# Reading an antibody Fv against a DeoR family regulator, one edit at a time

Start with a tyrosine. On a helix near the front of this target, a DeoR family transcriptional regulator from *Morganella*, an aromatic ring has a glutamate right before it in sequence and an aspartate three residues after it. Greasy surface beside negative charge is a useful thing to keep in mind for any binder here.

Target sequence: MNPIKRKEYILDLLNQQGEVSVQDLADTLNVTSETIRRDLSILEKEGEIIKIHGGAKKKKRERKSDVEVKSVRSGVENG

Starting antibody Fv, VH and VL: VH: QVQLQESGPGLVKPSETLSLTCTVSGGSINSLYYQWTWIRQSPGKGLEWIGHILYRRGAIYNPSLKSRLTISIDTSKTQFSLKLSSVTAADTAIYYCVRKDGKEHTDIWGQGTMVTVSS VL: DIQMTQSPSSLSASVGDRVTITCQASQDFDIISNWYQQKPGKAPKLLIYDVTKLQTGVPSRFSGSGSGTDFTFTISSLQPEDIATYFCQHLYGGLMAFGGGTKVEIK

The two are predicted to dock like this:
């Protein structure tokens, strides 16, 4: 999975779960924890997530409706 | 408890398509933490990862097989499947379906099904 | 693509011996190593994940270590029930590969 698709997957998990761990992502995506931490740092700089110890949580907002829908993945992939 | 069961023909002719289905019972198929995985084992080659599918994110294939390979998931039947085209004797193996859980760090393996490619 | 060398391909040891199996990758692709045990007629069983972590229910005599391209699996005191073939599995860049296996026998 390329880095763009990997970051989209992380956002999808966050939108469904509210919170993700670095270890769970690494095992699910077959990459190192360091790779996941780099992805989370990029996503945080982009304003998409909030980093926490050992993971990330989705960004809270004043209203619950529009922003979370926007972060749904942008494409369909077949293998 | 979750169980996985492989099904499909045990004998496939050379140049045809090998088609297998894994039926998942006792659990859901829609977790984003699951890799729905095919692994095969031949007497001479040991274990070989074929590929896996992530729910709603598509399949990832072993590059050596990618040109002949399709993995798909059917959530309405709680099944995932393997199609491997243009088979040769080198594709003779025991085929396992496996649920790899990235959150619990666990595997659930099917019993395995022997597939022989022979004329 | 990664080439993996698992060594040795087989070994015989006495009960109580320390057994060491190695798995070496041709390149450092940010590799995670897992270790599997397979007994005859059975599916492989995950023993070690994320290089060093024991799966639930796995005895503490099993351990894993390593980094970069070099990974090691150890049985600190071989028991009769440890007769099996052991496989390393490398996870890298979203892909998986298995080592060739090590058949462990008791003398």
């Amino acid at each position: 999975m390329n880095p763009i698709k990997r970051k989209e997957y992380i956002l999808d998990l966050l939108n469904q779960q509210g919170e993700v761990s670095v270890q769970d992502l690494a095992d699910t995506l077959n990459v190192t924890s360091e790779t996941i931490r780099r992805d989370l740092s990029i996503l945080e700089k982009e304003g998409e997530i909030i980093k926490i110890h050992g993971g990330a949580k989705k960004k809270k907002r004043e209203r619950k409706s529009d922003v979370e829908v926007k972060s749904v993945r942008s494409g369909v992939e077949n293998g | 408890q979750v169980q996985l069961q492989e099904s499909g023909p045990g004998l496939v002719k050379p140049s045809e398509t090998l088609s297998l289905t894994c039926t998942v019972s006792g659990g859901s198929i829609n977790s984003l933490y699951y890799q729905w995985t095919w692994i095969r084992q031949s007497p001479g080659k040991g274990l070989e990862w074929i590929g896996h599918i992530l729910y709603r994110r598509g399949a990832i294939y072993n590059p050596s097989l990618k040109s002949r390979l399709t993995i798909s998931i059917d959530t309405s039947k709680t099944q995932f499947s393997l199609k491997l085209s243009s088979v040769t004797a080198a594709d003779t193996a025991i085929y396992y379906c496996v649920r790899k859980d990235g959150k619990e760090h666990t595997d659930i393996w099917g019993q395995g099904t022997m597939v022989t490619v022979s004329s | 693509d990664i080439q993996m060398t698992q060594s040795p391909s087989s070994l015989s040891a006495s009960v109580g011996d320390r057994v060491t199996i190695t798995c070496q990758a041709s390149q450092d692709f940010d590799i995670i190593s897992n270790w599997y045990q397979q007994k005859p007629g059975k599916a492989p069983k995950l023993l070690i994940y994320d290089v060093t972590k024991l799966q639930t229910g796995v005895p503490s005599r099993f351990s894993g270590s390593g980094s970069g391209t070099d990974f090691t699996f150890t049985i600190s005191s071989l028991q009769p029930e440890d007769i099996a073939t052991y496989f390393c599995q490398h996870l890298y860049g979203g892909l998986m590969a298995f080592g060739g296996g090590t058949k462990v026998e008791i003398k």

That tyrosine is Y9, and its acidic neighbors are E8 and D12. Numbering runs sequentially along each chain, so it isn't Kabat or IMGT. Everything below is computed: a structure prediction model's view of the interface, not a lab assay, decides whether a candidate counts as better or worse. Each candidate is compared with the working design, meaning the best one so far. The starting antibody has no placement on the target that the model trusts, so its contacts can't be stated.

## VH L32G + VH Y33W + VL G94L

The two VH edits sit side by side in CDR-H1, and the third is in CDR-L3. L32 is greasy, Y33 aromatic and G94 has no side chain; what they touch is unknown without a reliable pose. The predicted effect of the trio on binding, judged against the working design, is a reduction, so the start stays. The new pose is no more trustworthy, and three simultaneous edits can't be separated. One plausible factor is that glycine gives up the greasy surface of L32.

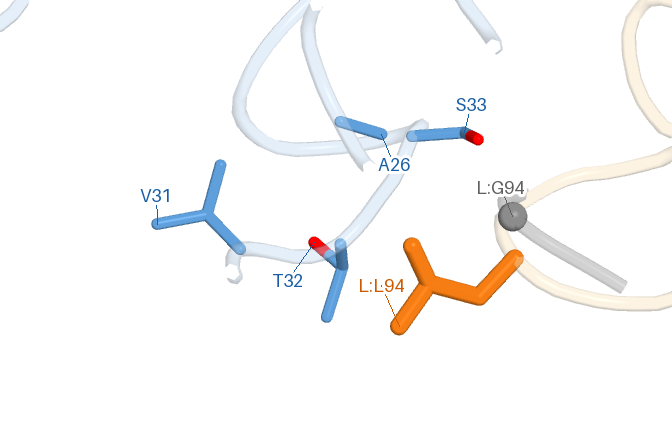
Close-up of VL G94L near target A26, V31, T32 and S33, with the old side chain in gray, the new one in orange and the target's residues in blue. Throughout, dashed lines are the polar contacts of just the one model drawn; the description keeps to bonds found in a majority of the models.

## VH Y33D + VH G102R + VL I31N

Here CDR-H1 swaps an aromatic for an acid, CDR-H3 swaps glycine for a long cation, and CDR-L1 swaps a greasy isoleucine for a polar asparagine. The old contacts are again undefined. Going by the model, this combination appears to compromise binding, and it isn't carried forward. No trusted contacts appear afterward. An acid at VH 33 could be repelled by a target this rich in acids, but that is only a guess about one edit of three.

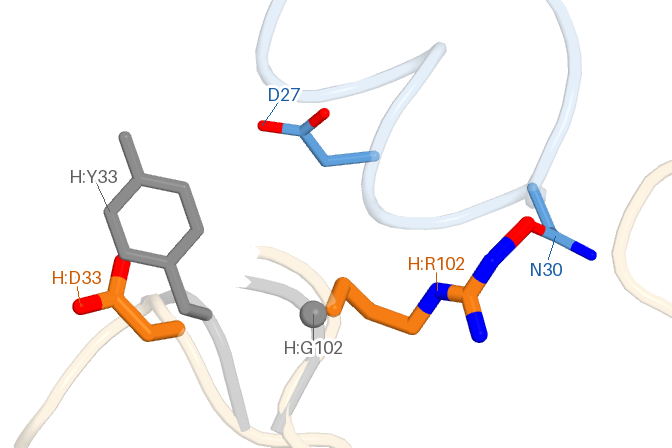
Close-up of VH Y33D and VH G102R near target D27 and N30.

## VH K103H

This is a single edit in CDR-H3: a flexible, positively charged lysine becomes a smaller, aromatic histidine. What K103 touches can't be read from the starting model. The K103H variant shows essentially unchanged predicted binding to the target, and the working design keeps its lysine. With no dependable pose on either side, the contacts can't say why.

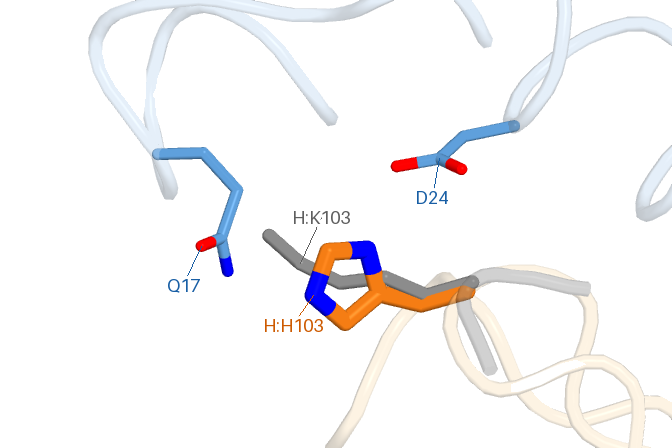
Close-up of VH K103H near target Q17 and D24.

## VL L95E

L95 is a greasy residue in CDR-L3, and the edit makes it a negatively charged glutamate. Its original contacts are unknown. Probably, L95E leaves the binder holding the target about as tightly as before, by prediction. The leucine stays. The pose remains unreliable, so this near tie says little about whether the position tolerates charge.

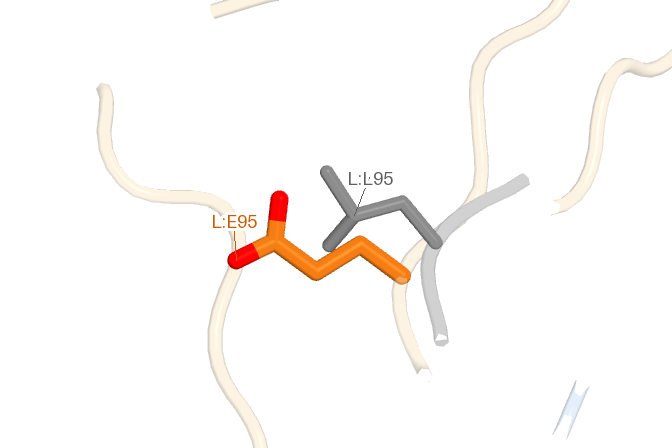
Close-up of VL L95E, with no target residue close enough to be drawn.

## VH R57W + VH T106L

R57, in CDR-H2, is a cation that becomes a large aromatic; T106, in CDR-H3, trades a small polar side chain for a greasy one. Neither has a dependable contact to report. The predicted effect of the pair on binding, judged against the working design, is a reduction, so both edits are dropped. Without a trusted pose or a single-edit variant, the fault can't be pinned on either one.

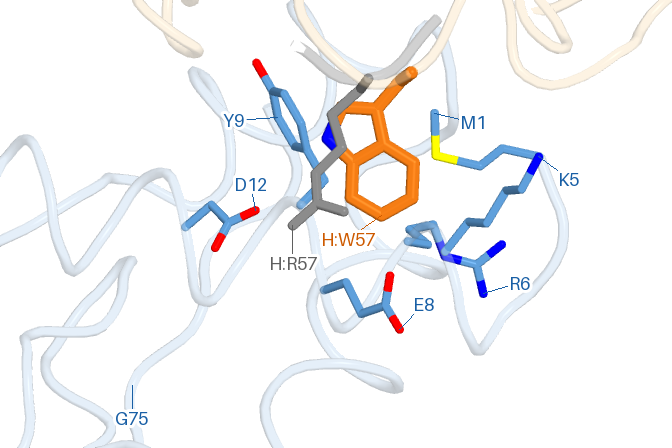
Close-up of VH R57W near target M1, K5, R6, E8, Y9, D12 and G75.

## VH Q35R

Q35 is a neutral, polar residue in CDR-H1, and arginine there is longer and charged. The starting model doesn't reveal its partners. Going by the predictions, Q35R appears to compromise binding, and Q35 stays. This edit is alone, so the drop belongs to it. The contacts are still undefined; arginine's extra bulk is one possible cause.

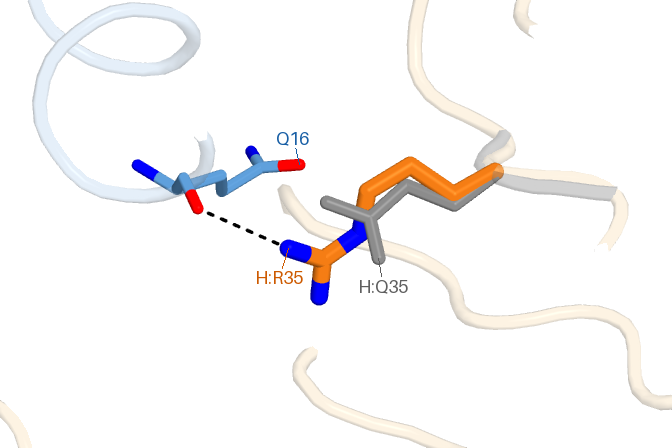
Close-up of VH Q35R near target Q16, with the old binder laid onto the new pose.

## VH L54F + VH G102H + VL D50N

L54F enlarges a greasy side chain in CDR-H2, G102H adds a ring in CDR-H3, and D50N removes a negative charge in CDR-L2. None of the originals has a contact the model supports. The triple variant shows reduced predicted binding to the target, leaving the working design as it was. The new pose is equally uncertain, so the contacts offer no explanation.

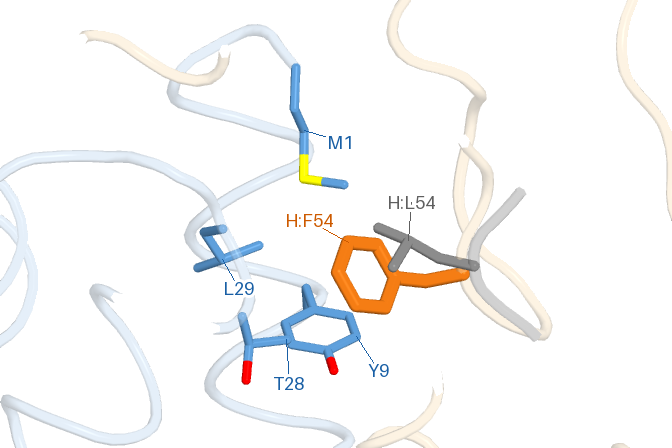
Close-up of VH L54F near target M1, Y9, T28 and L29.

## VL I31L + VL D50E

Both edits are conservative: one greasy residue for another in CDR-L1, and one acid for a slightly longer one in CDR-L2. Their starting contacts are unknown. Probably, the pair leaves the binder holding the target less tightly, by prediction, and neither edit is kept. No reliable contacts emerge to explain why such mild changes cost anything.

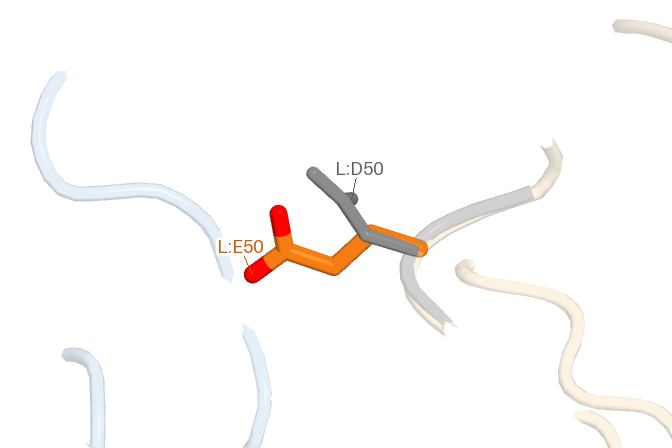
Close-up of VL D50E, with the old binder laid onto the new pose and no target residue close enough to be drawn.

## VL I32T + VL Y49F + VL L95M

All three edits are in VL: CDR-L1, the framework next to CDR-L2, and CDR-L3. I32T makes a greasy residue small and polar, Y49F removes a hydroxyl, and L95M swaps in a more flexible greasy side chain. The old contacts are undefined. The predicted effect on binding is a large improvement, and this candidate becomes the working design. The model now commits to a pose. In it, T32 lies near target V31 and T32, F49 near Q23 and M95 near N30, all only lightly. Such slim contacts don't explain so big a gain, and the credit can't be divided.

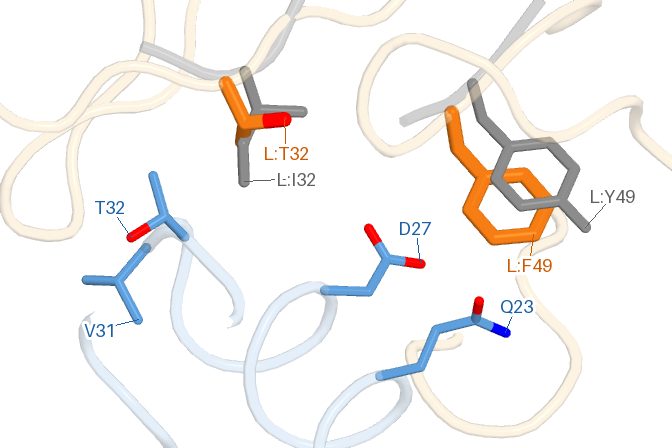
Close-up of VL I32T and VL Y49F near target Q23, D27, V31 and T32.

## VH I60Y + VL M96Q

In CDR-H2, I60 rests against target M1; in CDR-L3, M96 just reaches target N30. The edits put in a bulkier aromatic and a polar amide. Going by the model, the pair appears to compromise binding, and the working design holds. Y60 still covers M1 and Q96 still grazes N30. The losses lie elsewhere: Q35 of VH no longer hydrogen-bonds to the backbone of D27, and R57 of VH loses its salt bridge with E8. Perhaps the larger ring shifts the heavy chain, though the pair doesn't isolate that.

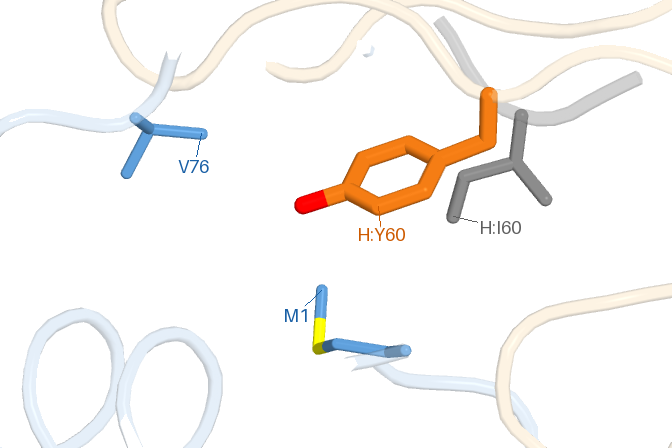
Close-up of VH I60Y near target M1 and V76.

## VH Y33L + VH D101E

Y33 lays its ring against target L13 and Q17, while D101 in CDR-H3 only brushes D27. Leucine is smaller and not aromatic; glutamate keeps the charge on a longer arm. The double variant shows much reduced predicted binding to the target, so neither edit is adopted. The trusted pose disappears. Losing the aromatic surface at 33 is a reasonable suspect, but D101E came along with it.

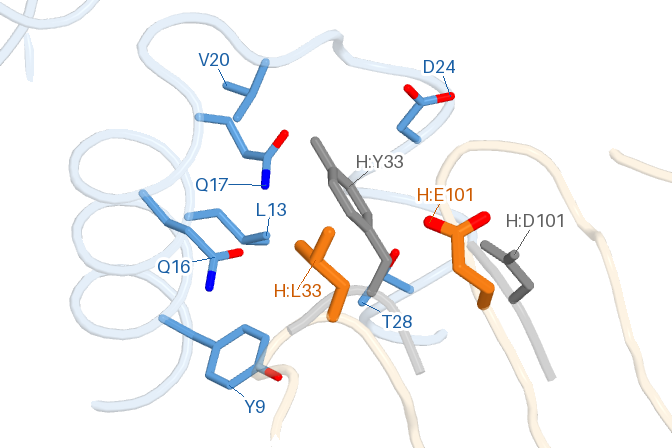
Close-up of VH Y33L, laid onto the earlier design's pose with VH D101E, near target Y9, L13, Q16, Q17, V20, D24 and T28.

## VH Y33L + VL Y92H

Y33 makes the same contacts with L13 and Q17. Y92, in CDR-L3, pairs backbone to backbone with target N30, a bond that doesn't directly use its side chain. Probably, this pair leaves the binder holding the target far less tightly, by prediction, and the working design stays. Again no dependable pose survives. The loss of the ring at VH 33 may contribute, but Y92H could too.

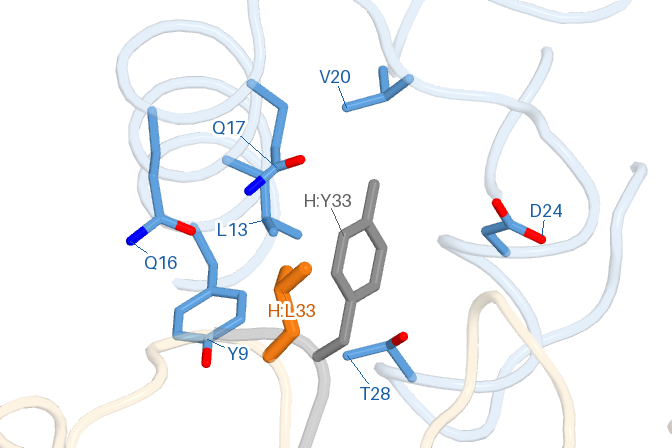
Close-up of VH Y33L, laid onto the earlier design's pose, near target Y9, L13, Q16, Q17, V20, D24 and T28.

## VH I60L

I60 still rests against target M1, and leucine is an equally greasy residue of the same size but a different shape. The predicted effect of I60L on binding, judged against the working design, is a large reduction, so isoleucine remains. This is a lone edit, so the loss is its own, and the pose is no longer trusted. Greasiness alone can't account for that; side-chain shape may matter, but the contacts don't show it.

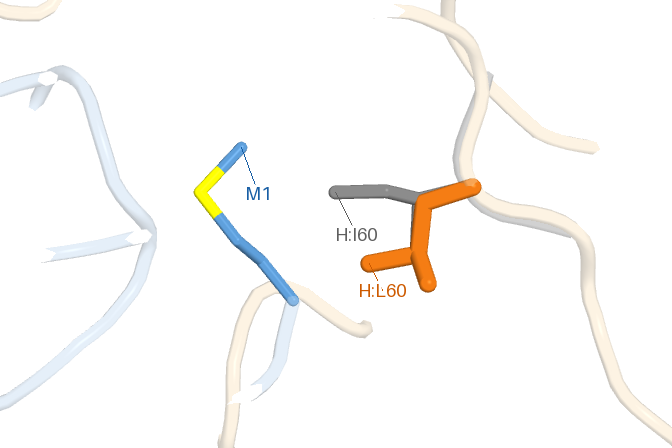
Close-up of VH I60L, laid onto the earlier design's pose, near target M1.

## VH R57W + VL F49L

In the working design R57 forms salt bridges with target E8 and D12 and lies against Y9, while F49 of VL lightly meets Q23. The edits trade a cation for a large aromatic and an aromatic for a smaller greasy residue. Going by the predictions, the pair appears to boost binding by a wide margin, and it becomes the new working design. W57 now covers E8, Y9 and D12 and hydrogen-bonds to D12; L49 rests on D27. VH R56 gains a salt bridge with D12, while VH H105 loses a hydrogen bond to Q23. Tryptophan's broad aromatic surface probably suits Y9, with R56 supplying positive charge, but F49L isn't ruled out as a contributor.

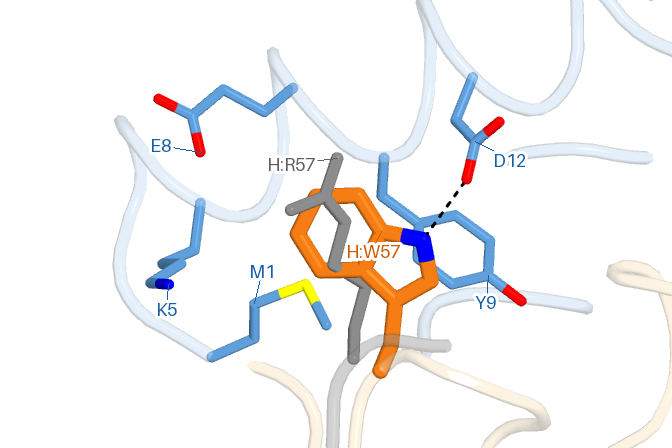
Close-up of VH R57W near target M1, K5, E8, Y9 and D12.

## VH K103H, on the current working design

K103 now has a defined partner, a salt bridge with target D24. The edit gives up lysine's full charge for a histidine ring. The K103H variant shows improved predicted binding to the target and is carried forward. H103 keeps hold of D24 through a hydrogen bond, and the backbones of VH N30 and L32 each gain one to target Q16. Those added bonds may outweigh the lost salt bridge.

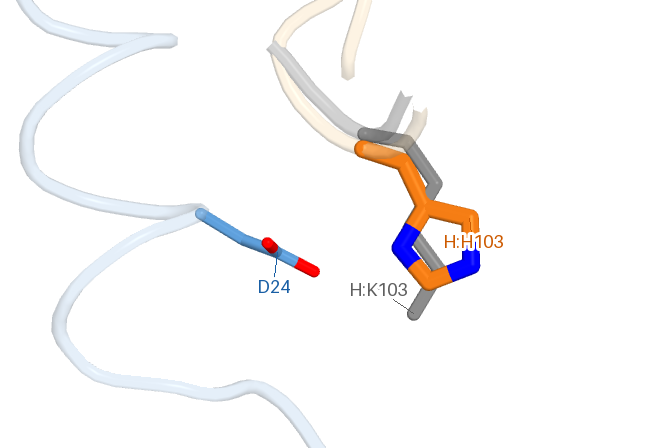
Close-up of VH K103H near target D24.

## VH L32R + VH Y33F

L32 packs against target Y9, D12, L13 and Q16, and its backbone bonds to Y9 and Q16. Y33 covers L13, Q17 and D24. The edits add a long cation and strip a hydroxyl from the ring. Probably, the pair leaves the binder holding the target less tightly, by prediction, so L32 and Y33 stay. F33 keeps the same packing. R32 gains a salt bridge with D12 but loses its packing on Y9 and its backbone bond to Q16; VH N30 also loses its bond to Q16, and R56 its salt bridge with D12. H103 does pack on D24. It looks as though R32 takes D12 from R56 rather than adding to the grip.

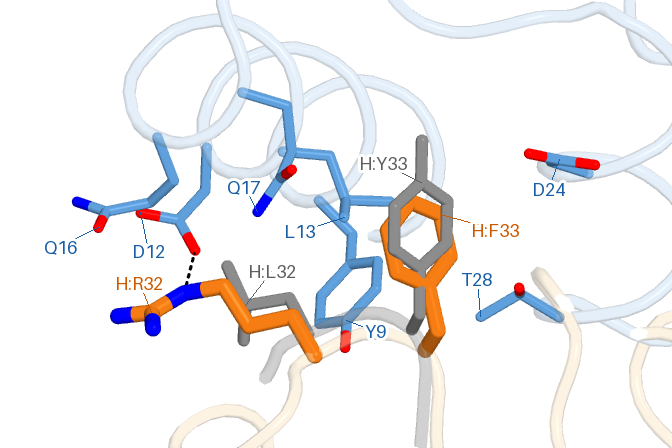
Close-up of VH L32R and VH Y33F near target Y9, D12, L13, Q16, Q17, D24 and T28.

## VH H105R + VL L49Y

H105, in CDR-H3, packs on target Q23, D24 and D27 and hydrogen-bonds to both aspartates. L49 of VL only skims Q23 and D27. The edits introduce a full positive charge and a larger, polar aromatic. The predicted effect on binding is an improvement, and both edits enter the working design. R105 makes salt bridges with D24 and D27, and Y49 packs on Q23. H103 also packs on D24, while I60 of VH lets go of M1. Arginine's charge plausibly suits the two aspartates, though the shared trial leaves Y49's part open.

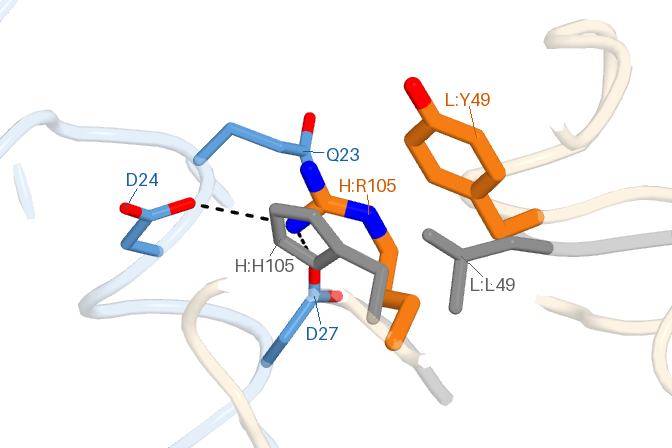
Close-up of VH H105R and VL L49Y near target Q23, D24 and D27.

## VH Y33L + VL Y49A + VL G94L

Y33 packs on L13 and Q17, Y49 covers Q23, and G94 bonds to target N30 through its backbone. The edits shrink two aromatics and put a greasy side chain on the glycine. Going by the model, the trio appears to compromise binding severely, and the working design stands. The confident pose is gone. Lost aromatic surface is a likely contributor, but the three edits can't be told apart.

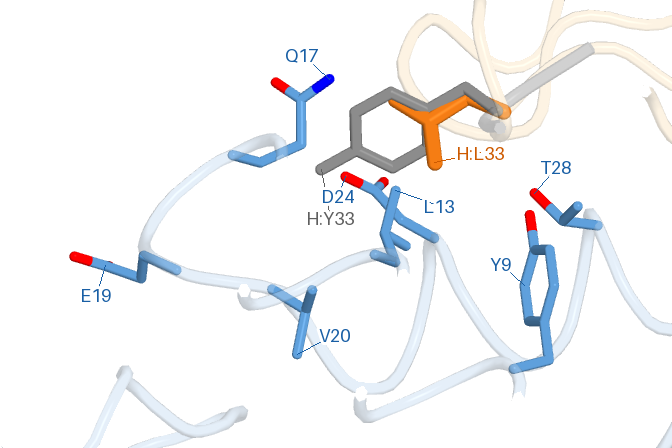
Close-up of VH Y33L near target Y9, L13, Q17, E19, V20, D24 and T28.

The best design overall is therefore the one that took in VH H105R + VL L49Y. It is predicted to be far better than the start, with a confident interface.

Final design, VH and VL: VH: QVQLQESGPGLVKPSETLSLTCTVSGGSINSLYYQWTWIRQSPGKGLEWIGHILYRWGAIYNPSLKSRLTISIDTSKTQFSLKLSSVTAADTAIYYCVRKDGHERTDIWGQGTMVTVSS VL: DIQMTQSPSSLSASVGDRVTITCQASQDFDITSNWYQQKPGKAPKLLIYDVTKLQTGVPSRFSGSGSGTDFTFTISSLQPEDIATYFCQHLYGGMMAFGGGTKVEIK

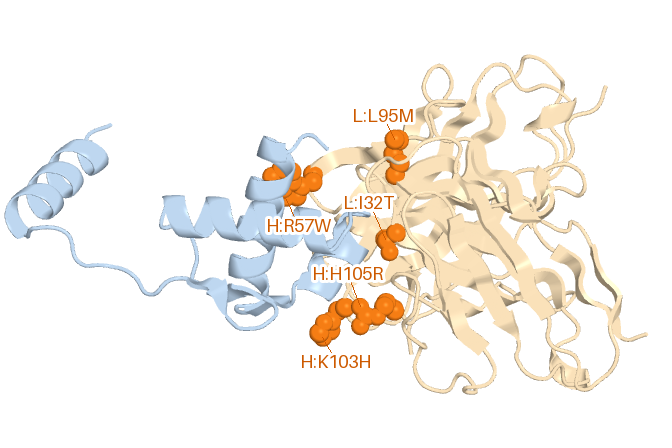
The whole final complex, with the target in pale blue, the binder in pale orange, and side chains that differ from the start as orange spheres.

## What this target wants from a binder

The predictions favor a heavy chain that matches the target's mix of greasy and acidic surface. Around Y9 and D12, they favor a broad aromatic at VH 57 beside a cation at VH 56. R57W does poorly alongside T106L on the unposed start and very well alongside F49L later, so its value seems to depend on context. At VH 32, a greasy leucine against Y9 and L13 looks preferable: both replacements, glycine and arginine, sit in losing combinations.

VH 33 favors tyrosine against L13 and Q17. Every substitute tried there comes with a predicted loss, but never alone, so that is a strong hint and not proof. VH 35 favors glutamine, which in the final model hydrogen-bonds to N30 and to the backbone of D27 and T28; arginine by itself is predicted to hurt.

For D24 and D27, the predictions favor polar or positively charged side chains from CDR-H3: histidine at 103 and, with less certainty, arginine at 105. K103H is neutral on the start and helpful later, another sign of context. Keep isoleucine at VH 60, since even leucine is costly, although the final model no longer shows it packing on M1.

The light chain plays a quieter role. Y49, D50 and K53 gather around Q23, while L91, Y92 and G94 meet N30, with Y92 and G94 using their backbones. A bulky side chain at 94 is best avoided, as G94L appears only in losing trios, though its own share is unknown. Above all, be wary of shrinking the aromatic at VH 33 or stacking several edits at once: the first goes with lost poses here, and the second hides the reason.